# Substitutions in a nanobody designed against a bacterial ABM domain-containing protein

The target, a bacterial ABM domain-containing protein: MTSRVYVLAQFKPKAGKEAELFNVLKSLEPDSYREEGCIQYMLTRQIDHPSATRNDYPIVFNEIWQDAESWAAHGRRKQIQHFFNSQVKDPAGLVEDAIVTAYSDEGYDYDAPCFDV

The starting nanobody binder, numbered sequentially rather than by an antibody scheme: QLQLVESGGGLVQAGGSLRLSCTASGFAMLMGWFRQGPGKEREFVASIDYSGRSIYYADSVKGRFTISRDNAKNTLYLQMNSLKSEDTAVYYCAAAFFGFELTVEGFDYWGKGTRVTVSS

The two are predicted to dock like this:
Amino acid sequence: MTSRVYVLAQFKPKAGKEAELFNVLKSLEPDSYREEGCIQYMLTRQIDHPSATRNDYPIVFNEIWQDAESWAAHGRRKQIQHFFNSQVKDPAGLVEDAIVTAYSDEGYDYDAPCFDV
Amino acid sequence: QLQLVESGGGLVQAGGSLRLSCTASGFAMLMGWFRQGPGKEREFVASIDYSGRSIYYADSVKGRFTISRDNAKNTLYLQMNSLKSEDTAVYYCAAAFFGFELTVEGFDYWGKGTRVTVSS
């Protein structure tokens, strides 16, 4: 039983570029869903909510990978590398800052019985 | 496709300092330094992520070596102070797009290396 890797890829757009960046990031979803070991690859947008803290990274990819190797393979795809080179590294790109964090489910058994007690 | 070129290696006396540089041809989330001493396997030295917030050092170099990167120049640095004879090795720049294993297998791109010799 392998540990799944949960990734939050959080993006801060340059001023006035949030909608454009969202659309560019959204375009990454179809082929990423088809990758071996991709469990979830979902782009989301920060909301205003009275119980939620607002932060400077309003666009987040919520990713779940079967294992660390699957996530590493994702980074080797030309489409993904092109996005980072054109939007993050390039001074003319849409991204001001990006924070990528990863979490383990530590081998949680999703098929374990559920008890009423 | 990603190319890494190291520089700054050389001969230095024990207790001295040396600064290594590595220029990358493109983006990489994870960059790091490895080294291979005579008769030894390639071992991890230090790593740094793109944001500069996640920095790791091997125990043998902690407190003596400092890793940094300049994303505007796409350049990785290793400042090596208080050098010892056991630091003698070929030093390799390494990179991975989404690698987070600090082993040789966790890095996808490698430079050709720069030799550091620490003499008594």
């Amino acid at each position: 039983m392998t540990s799944r890797v949960y990734v939050l890829a959080q993006f801060k757009p340059k001023a006035g570029k949030e909608a454009e960046l969202f659309n560019v990031l959204k375009s990454l979803e179809p082929d990423s869903y088809r990758e071996e070991g991709c469990i979830q690859y979902m782009l989301t947008r920060q909301i205003d909510h009275p119980s939620a803290t607002r932060n400077d990274y309003p666009i987040v990819f919520n990713e779940i990978w079967q294992d660390a190797e699957s996530w590493a393979a994702h980074g080797r795809r030309k489409q993904i590398q092109h996005f980072f080179n054109s939007q993050v590294k390039d001074p003319a790109g849409l991204v001001e800052d990006a924070i990528v964090t990863a979490y383990s489910d530590e081998g949680y058994d999703y098929d374990a019985p559920c008890f009423d007690v | 496709q990603l190319q890494l070129v190291e520089s700054g290696g050389g001969l230095v006396q024990a207790g001295g300092s040396l600064r290594l540089s590595c220029t990358a041809s493109g983006f990489a989330m994870l960059m790091g330094w490895f080294r291979q001493g005579p008769g030894k396997e390639r071992e991890f030295v230090a790593s740094i992520d793109y944001s500069g917030r996640s920095i790791y050092y091997a125990d043998s170099v902690k407190g003596r070596f400092t890793i940094s990167r300049d994303n505007a120049k796409n350049t990785l640095y290793l400042q090596m102070n208080s050098l010892k004879s056991e630091d003698t090795a070929v030093y390799y720049c390494a990179a991975a797009f989404f690698g987070f294993e600090l082993t040789v297998e966790g890095f996808d791109y490698w430079g050709k290396g720069t030799r550091v010799t620490v003499s008594s």

All structures and changes in binding described here were computed, not measured.

## Mutant 1: F98W

The predicted change in binding for F98W was a decrease. Binder F98 lay against the target's helical residues W71, H74, G75 and F84, and tryptophan kept the same partners. Its larger ring reached nothing new and may have crowded the site.

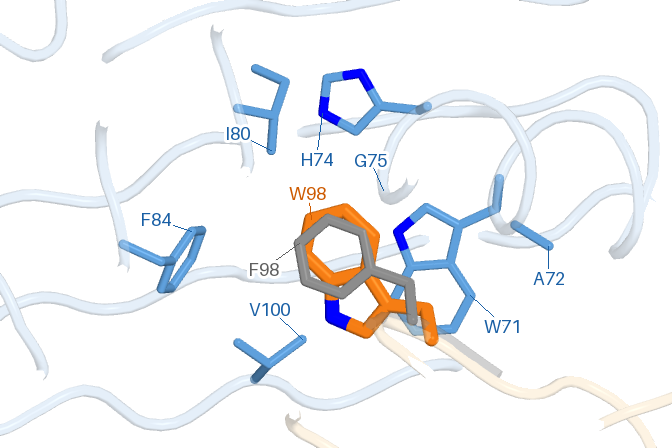
F98W near target W71, H74, G75 and F84, with the old side chain gray, the new one orange and target residues blue. Only one of the repeated predictions is pictured each time, with dashes for its possible hydrogen bonds; the text goes by what most predictions agree on, which may be fewer bonds.

## Mutant 2: Y50V+D108H

With Y50V+D108H, the binder was predicted to bind much less strongly. Binder Y50 had rested on target V88, while D108 formed a salt bridge with target R76. The mutant could not be placed reliably, and losing either the ring or the negative charge could have been responsible.

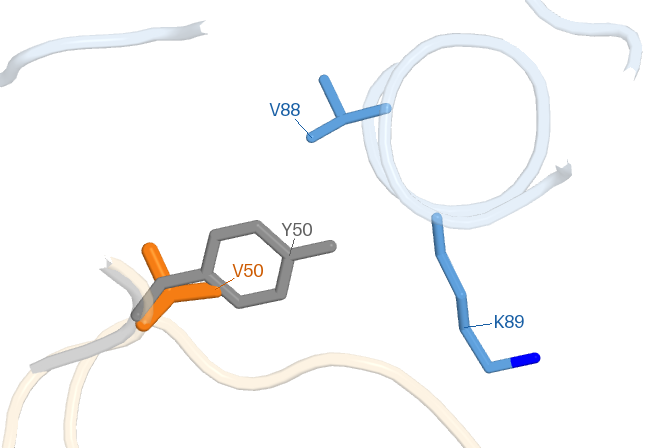
Y50V laid onto the earlier design's pose, near target V88 and K89.

## Mutant 3: F27W+F98L

As a result of F27W+F98L, much predicted affinity was lost. Binder F27 had touched target F84, N85 and K89, with a backbone hydrogen bond to N85. Both substitutions reshaped side chains bordering target F84, but without a dependable model of the complex, their effects could not be traced.

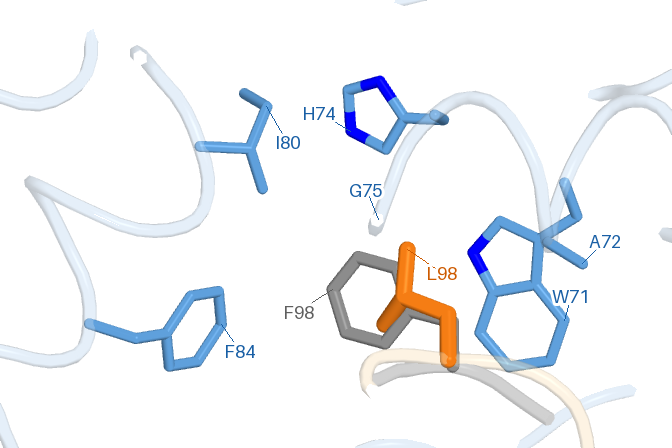
F98L laid onto the earlier design's pose, near target W71, H74, G75 and F84.

## Mutant 4: F97L+V104P

For the F97L+V104P mutant, predicted binding improved, and both substitutions were carried forward. Binder L97 kept the contacts with target G75, Q81 and F84 and added I80, while binder F27 gained target V88. Branched leucine may have fitted this helical surface better than a flat ring. Position 104 made no lasting contact before or after, though proline could have helped by stiffening the binder's loop.

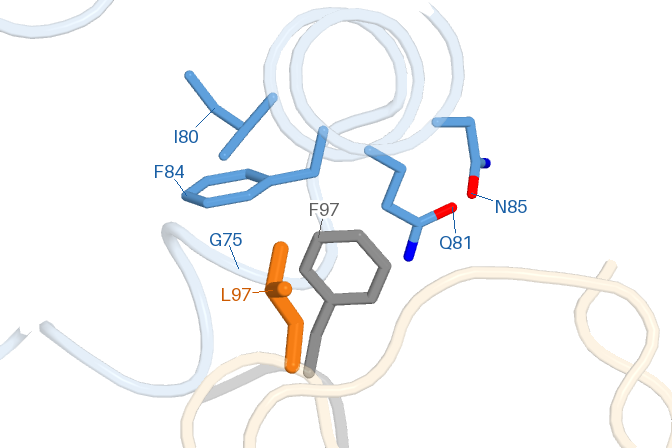
F97L among target G75, I80, Q81 and F84.

## Mutant 5: Y50L

Mutant Y50L had sharply decreased predicted affinity relative to the best design so far. The tyrosine had leaned on target V88, and with leucine no binding mode emerged clearly. Hydrophobicity alone was apparently no substitute for tyrosine's ring or hydroxyl.

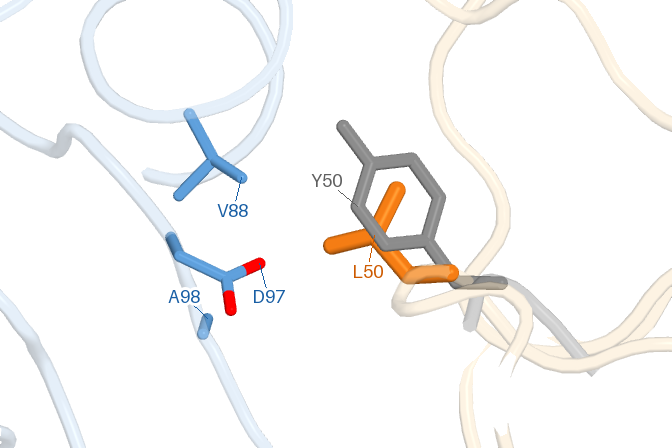
Y50L near target V88, D97 and A98.

## Mutant 6: F98V+D108Q

The computed change in binding for F98V+D108Q was a large decrease. Valine removed the ring that had met target W71, H74, G75 and F84, and glutamine removed the charge paired with target R76. Either loss might explain why the binder's placement became uncertain.

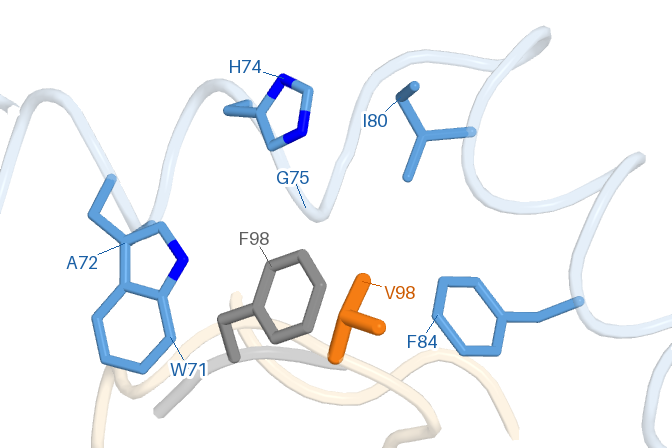
F98V facing target W71, H74, G75 and F84.

## Mutant 7: A28S+F100Y

Given A28S+F100Y, the binder was expected to bind about as strongly as before, and neither substitution was kept. Position 28 had no stable target partner in either form. Binder Y100 retained target A68 and A72 but lost E69, and binder Y50 lost target V88, suggesting that those two contacts were dispensable here.

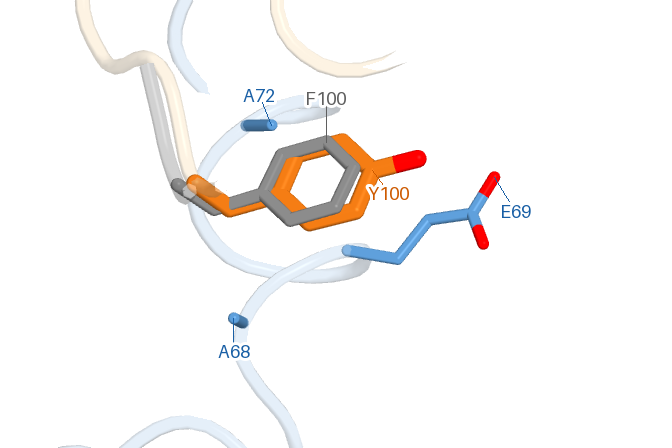
F100Y beside target A68, E69 and A72.

## Mutant 8: D108K

As a result of D108K, predicted affinity fell steeply, and the complex could not be modelled with confidence. Lysine put a positive charge where aspartate had paired with the target's positive R76. Because this substitution came alone, it gave more direct support for the value of that salt bridge.

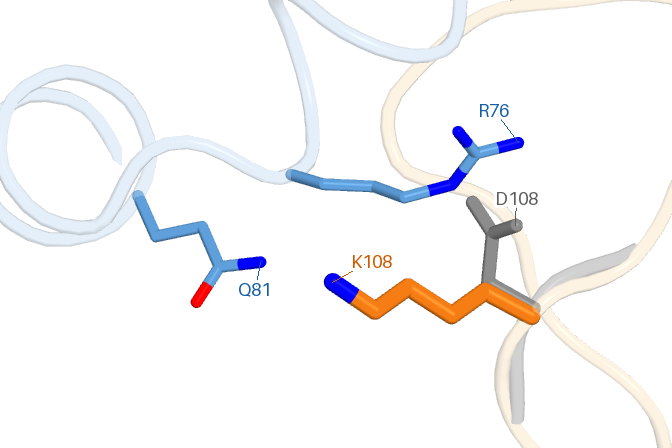
D108K laid onto the earlier design's pose, near target R76 and Q81.

## Mutant 9: M29F

For the M29F mutant, modelled binding improved, and the substitution joined the best design so far. Methionine had touched only target V100, whereas phenylalanine also reached A98 and F84. The rigid ring probably helped by spanning the hydrophobic surface between the target's strand and helix.

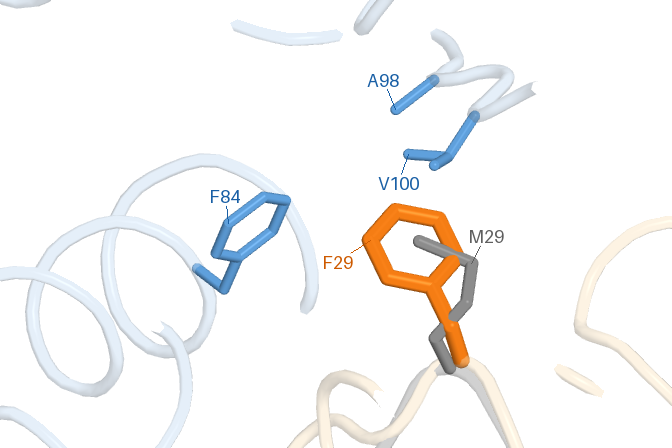
M29F among target F84, A98 and V100.

## Mutant 10: F29I+Y50G

Mutant F29I+Y50G had far lower predicted affinity than the best design so far. Isoleucine replaced the ring spanning target F84, A98 and V100, and glycine removed a tyrosine that by then only grazed target V88, D97 and A98. No trustworthy arrangement emerged, perhaps through lost packing or a more flexible backbone.

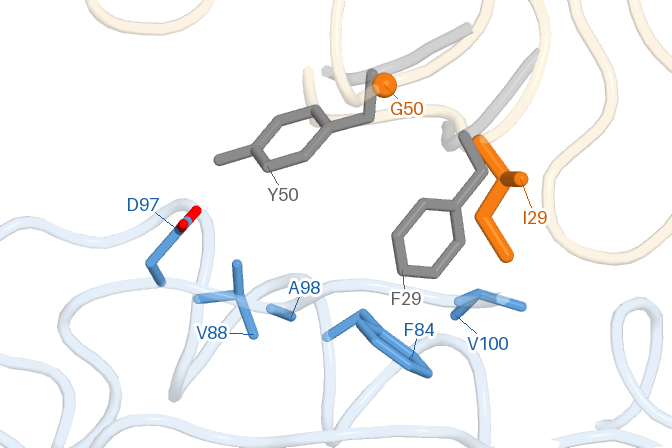
F29I+Y50G laid onto the earlier design's pose, near target F84, V88, A98 and V100.

## Mutant 11: F29M+Y50W

The predicted effect of F29M+Y50W on binding was a decrease. Binder W50 settled against target V88, but M29 again reached only target V100, giving up F84 and A98. Closer contact at position 50 apparently did not make up for the missing ring at 29.

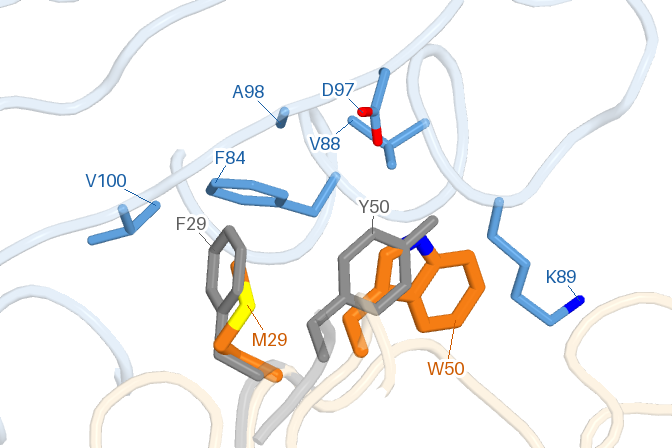
F29M+Y50W near target F84, V88, A98 and V100.

## Mutant 12: Y50W+L97F

Carrying Y50W+L97F, the binder was predicted to bind far less strongly. This time W50 only brushed target V88, while F97 kept target G75, Q81 and F84 but lost I80. That fitted a preference for leucine, although such modest contact changes did not explain the size of the drop.

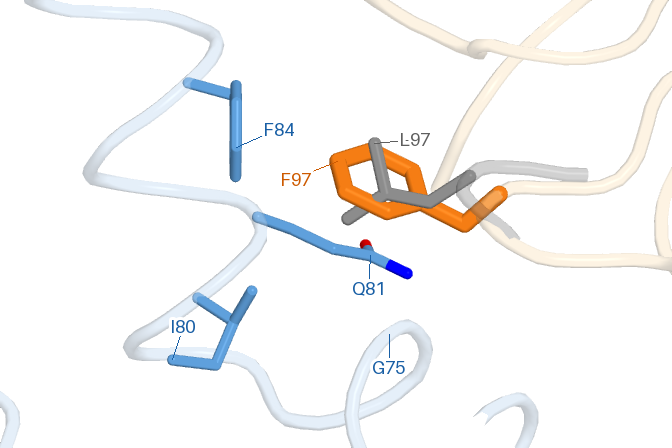
L97F beside target G75, I80, Q81 and F84.

## Mutant 13: F100I

As a result of F100I, predicted affinity was neither appreciably gained nor lost, and F100 stayed. Isoleucine covered the same helical target residues, A68, E69 and A72. This patch seemed to accept a nonpolar side chain without needing an aromatic ring.

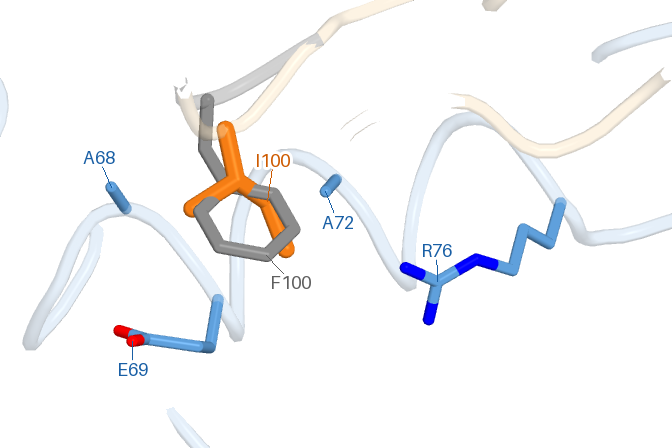
F100I beside target A68, E69 and A72.

## Mutant 14: Y50R+L97F

For the Y50R+L97F mutant, computed binding deteriorated. Binder R50 formed a salt bridge with target D97, but binder position 97 again lost target I80, and binder F98 lost target F84. The new charge pair apparently did not outweigh the lost hydrophobic packing.

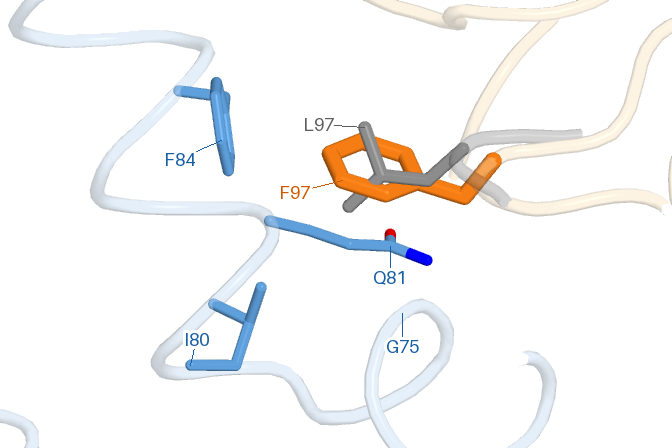
L97F near target G75, I80, Q81 and F84.

## Mutant 15: F98W

Mutant F98W, now made alongside F29, L97 and P104, had greatly decreased predicted affinity relative to the best design so far. In mutant 1, tryptophan had preserved the contacts with target W71, H74, G75 and F84, but here no convincing fit was found. With binder F29 also against target F84, there may have been less room.

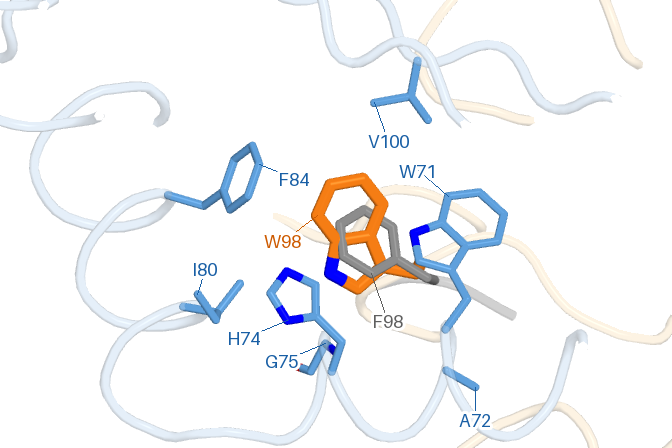
F98W laid onto the earlier design's pose, near target W71, H74, G75 and F84.

## Mutant 16: L97Y+F100K

The modelled change in binding for L97Y+F100K was a steep decrease. Tyrosine brought bulk and a hydroxyl where leucine had met target I80 and F84, and lysine brought charge to the patch around target A68 and A72. Either could have disrupted packing, but the new contacts were too uncertain to tell.

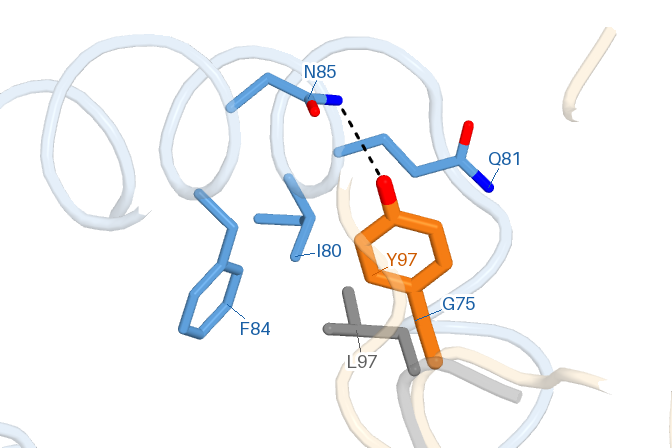
L97Y among target G75, I80, Q81 and F84.

## Mutant 17: A28S+Y109D

With A28S+Y109D, the binder was predicted to bind more strongly, and both substitutions were kept. Binder Y109 had hydrogen-bonded to target Q81, yet neither D109 nor S28 touched the target consistently, so the contacts did not explain the gain. A28S had also appeared in the roughly neutral mutant 7, which pointed toward Y109D, but neither was tested alone.

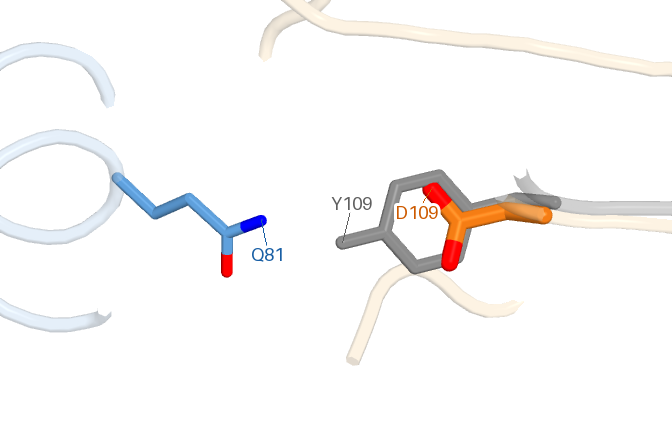
Y109D near target Q81.

## Mutant 18: F29L+F98Y

As a result of F29L+F98Y, a great deal of predicted affinity was lost, and the binder had no well-defined position. Leucine removed the ring lying against target F84 and V100. Tyrosine added a hydroxyl near target W71 and F84, potentially costly if buried without a hydrogen-bond partner.

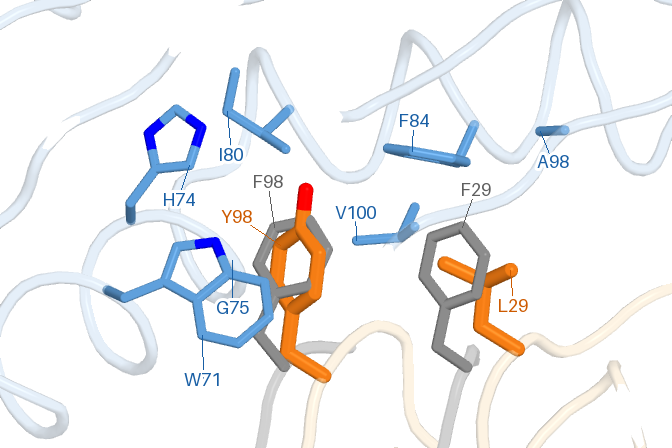
F29L+F98Y near target W71, H74, F84 and V100.

## Mutant 19: F29M+L97F

For the F29M+L97F mutant, predicted binding deteriorated markedly. Both positions kept their partners, since in the best design so far F29 had already ceased to pack against target A98, and L97 against target I80. Binder F27 traded target V88 for N85, and binder R53 regained its original salt bridge with target D97. These shifts did not explain the loss, which may have reflected a poorer fit against the same neighbours.

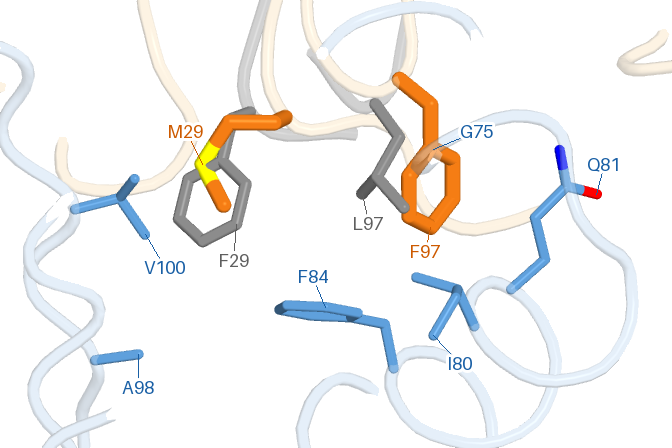
F29M+L97F near target G75, Q81, F84 and V100.

## The final design: A28S+M29F+F97L+V104P+Y109D

Mutant 17 was the best design overall, with a confidently modelled interface and far better predicted binding than the starting nanobody.

Its sequence: QLQLVESGGGLVQAGGSLRLSCTASGFSFLMGWFRQGPGKEREFVASIDYSGRSIYYADSVKGRFTISRDNAKNTLYLQMNSLKSEDTAVYYCAAALFGFELTPEGFDDWGKGTRVTVSS

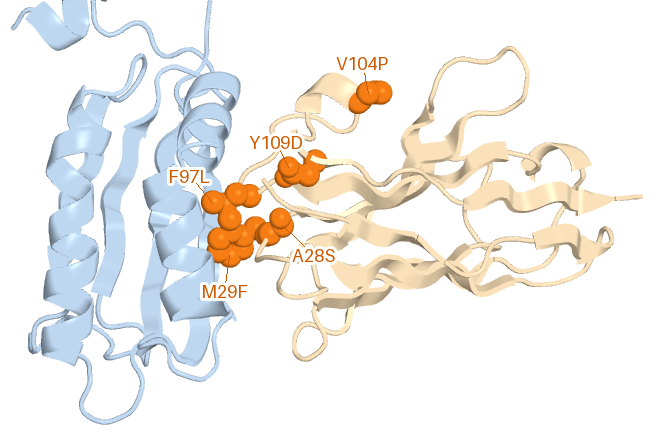
The final complex, with the target pale blue, the binder pale orange and side chains that differ from the start as orange spheres.

## What this target wants from a binder

The predictions favored a closely fitted hydrophobic cluster around target F84, built from binder F27, F29, L97 and F98. Phenylalanine beat methionine at position 29, facing target V100, and beat tryptophan at 98, facing target W71, H74 and G75. Every mutant that replaced F98 fared worse. Designs with leucine at 97 outperformed those with aromatic residues there, although neither this position nor 27 was changed alone.

Around that cluster, the predictions favored a negative charge at binder 108, opposite target R76. Binder 100 was more tolerant, accepting phenylalanine, isoleucine or, alongside A28S, tyrosine. Keeping binder Y50 was favored despite its fading contacts, while S28, P104 and D109 arrived in improved mutants without steady contacts of their own.

The changes to avoid, by these predictions, were resizing the ring at binder 98, removing the ring at 29 and reversing the charge at 108. Added salt bridges to target D97 did not rescue mutants in which the hydrophobic cluster had been altered.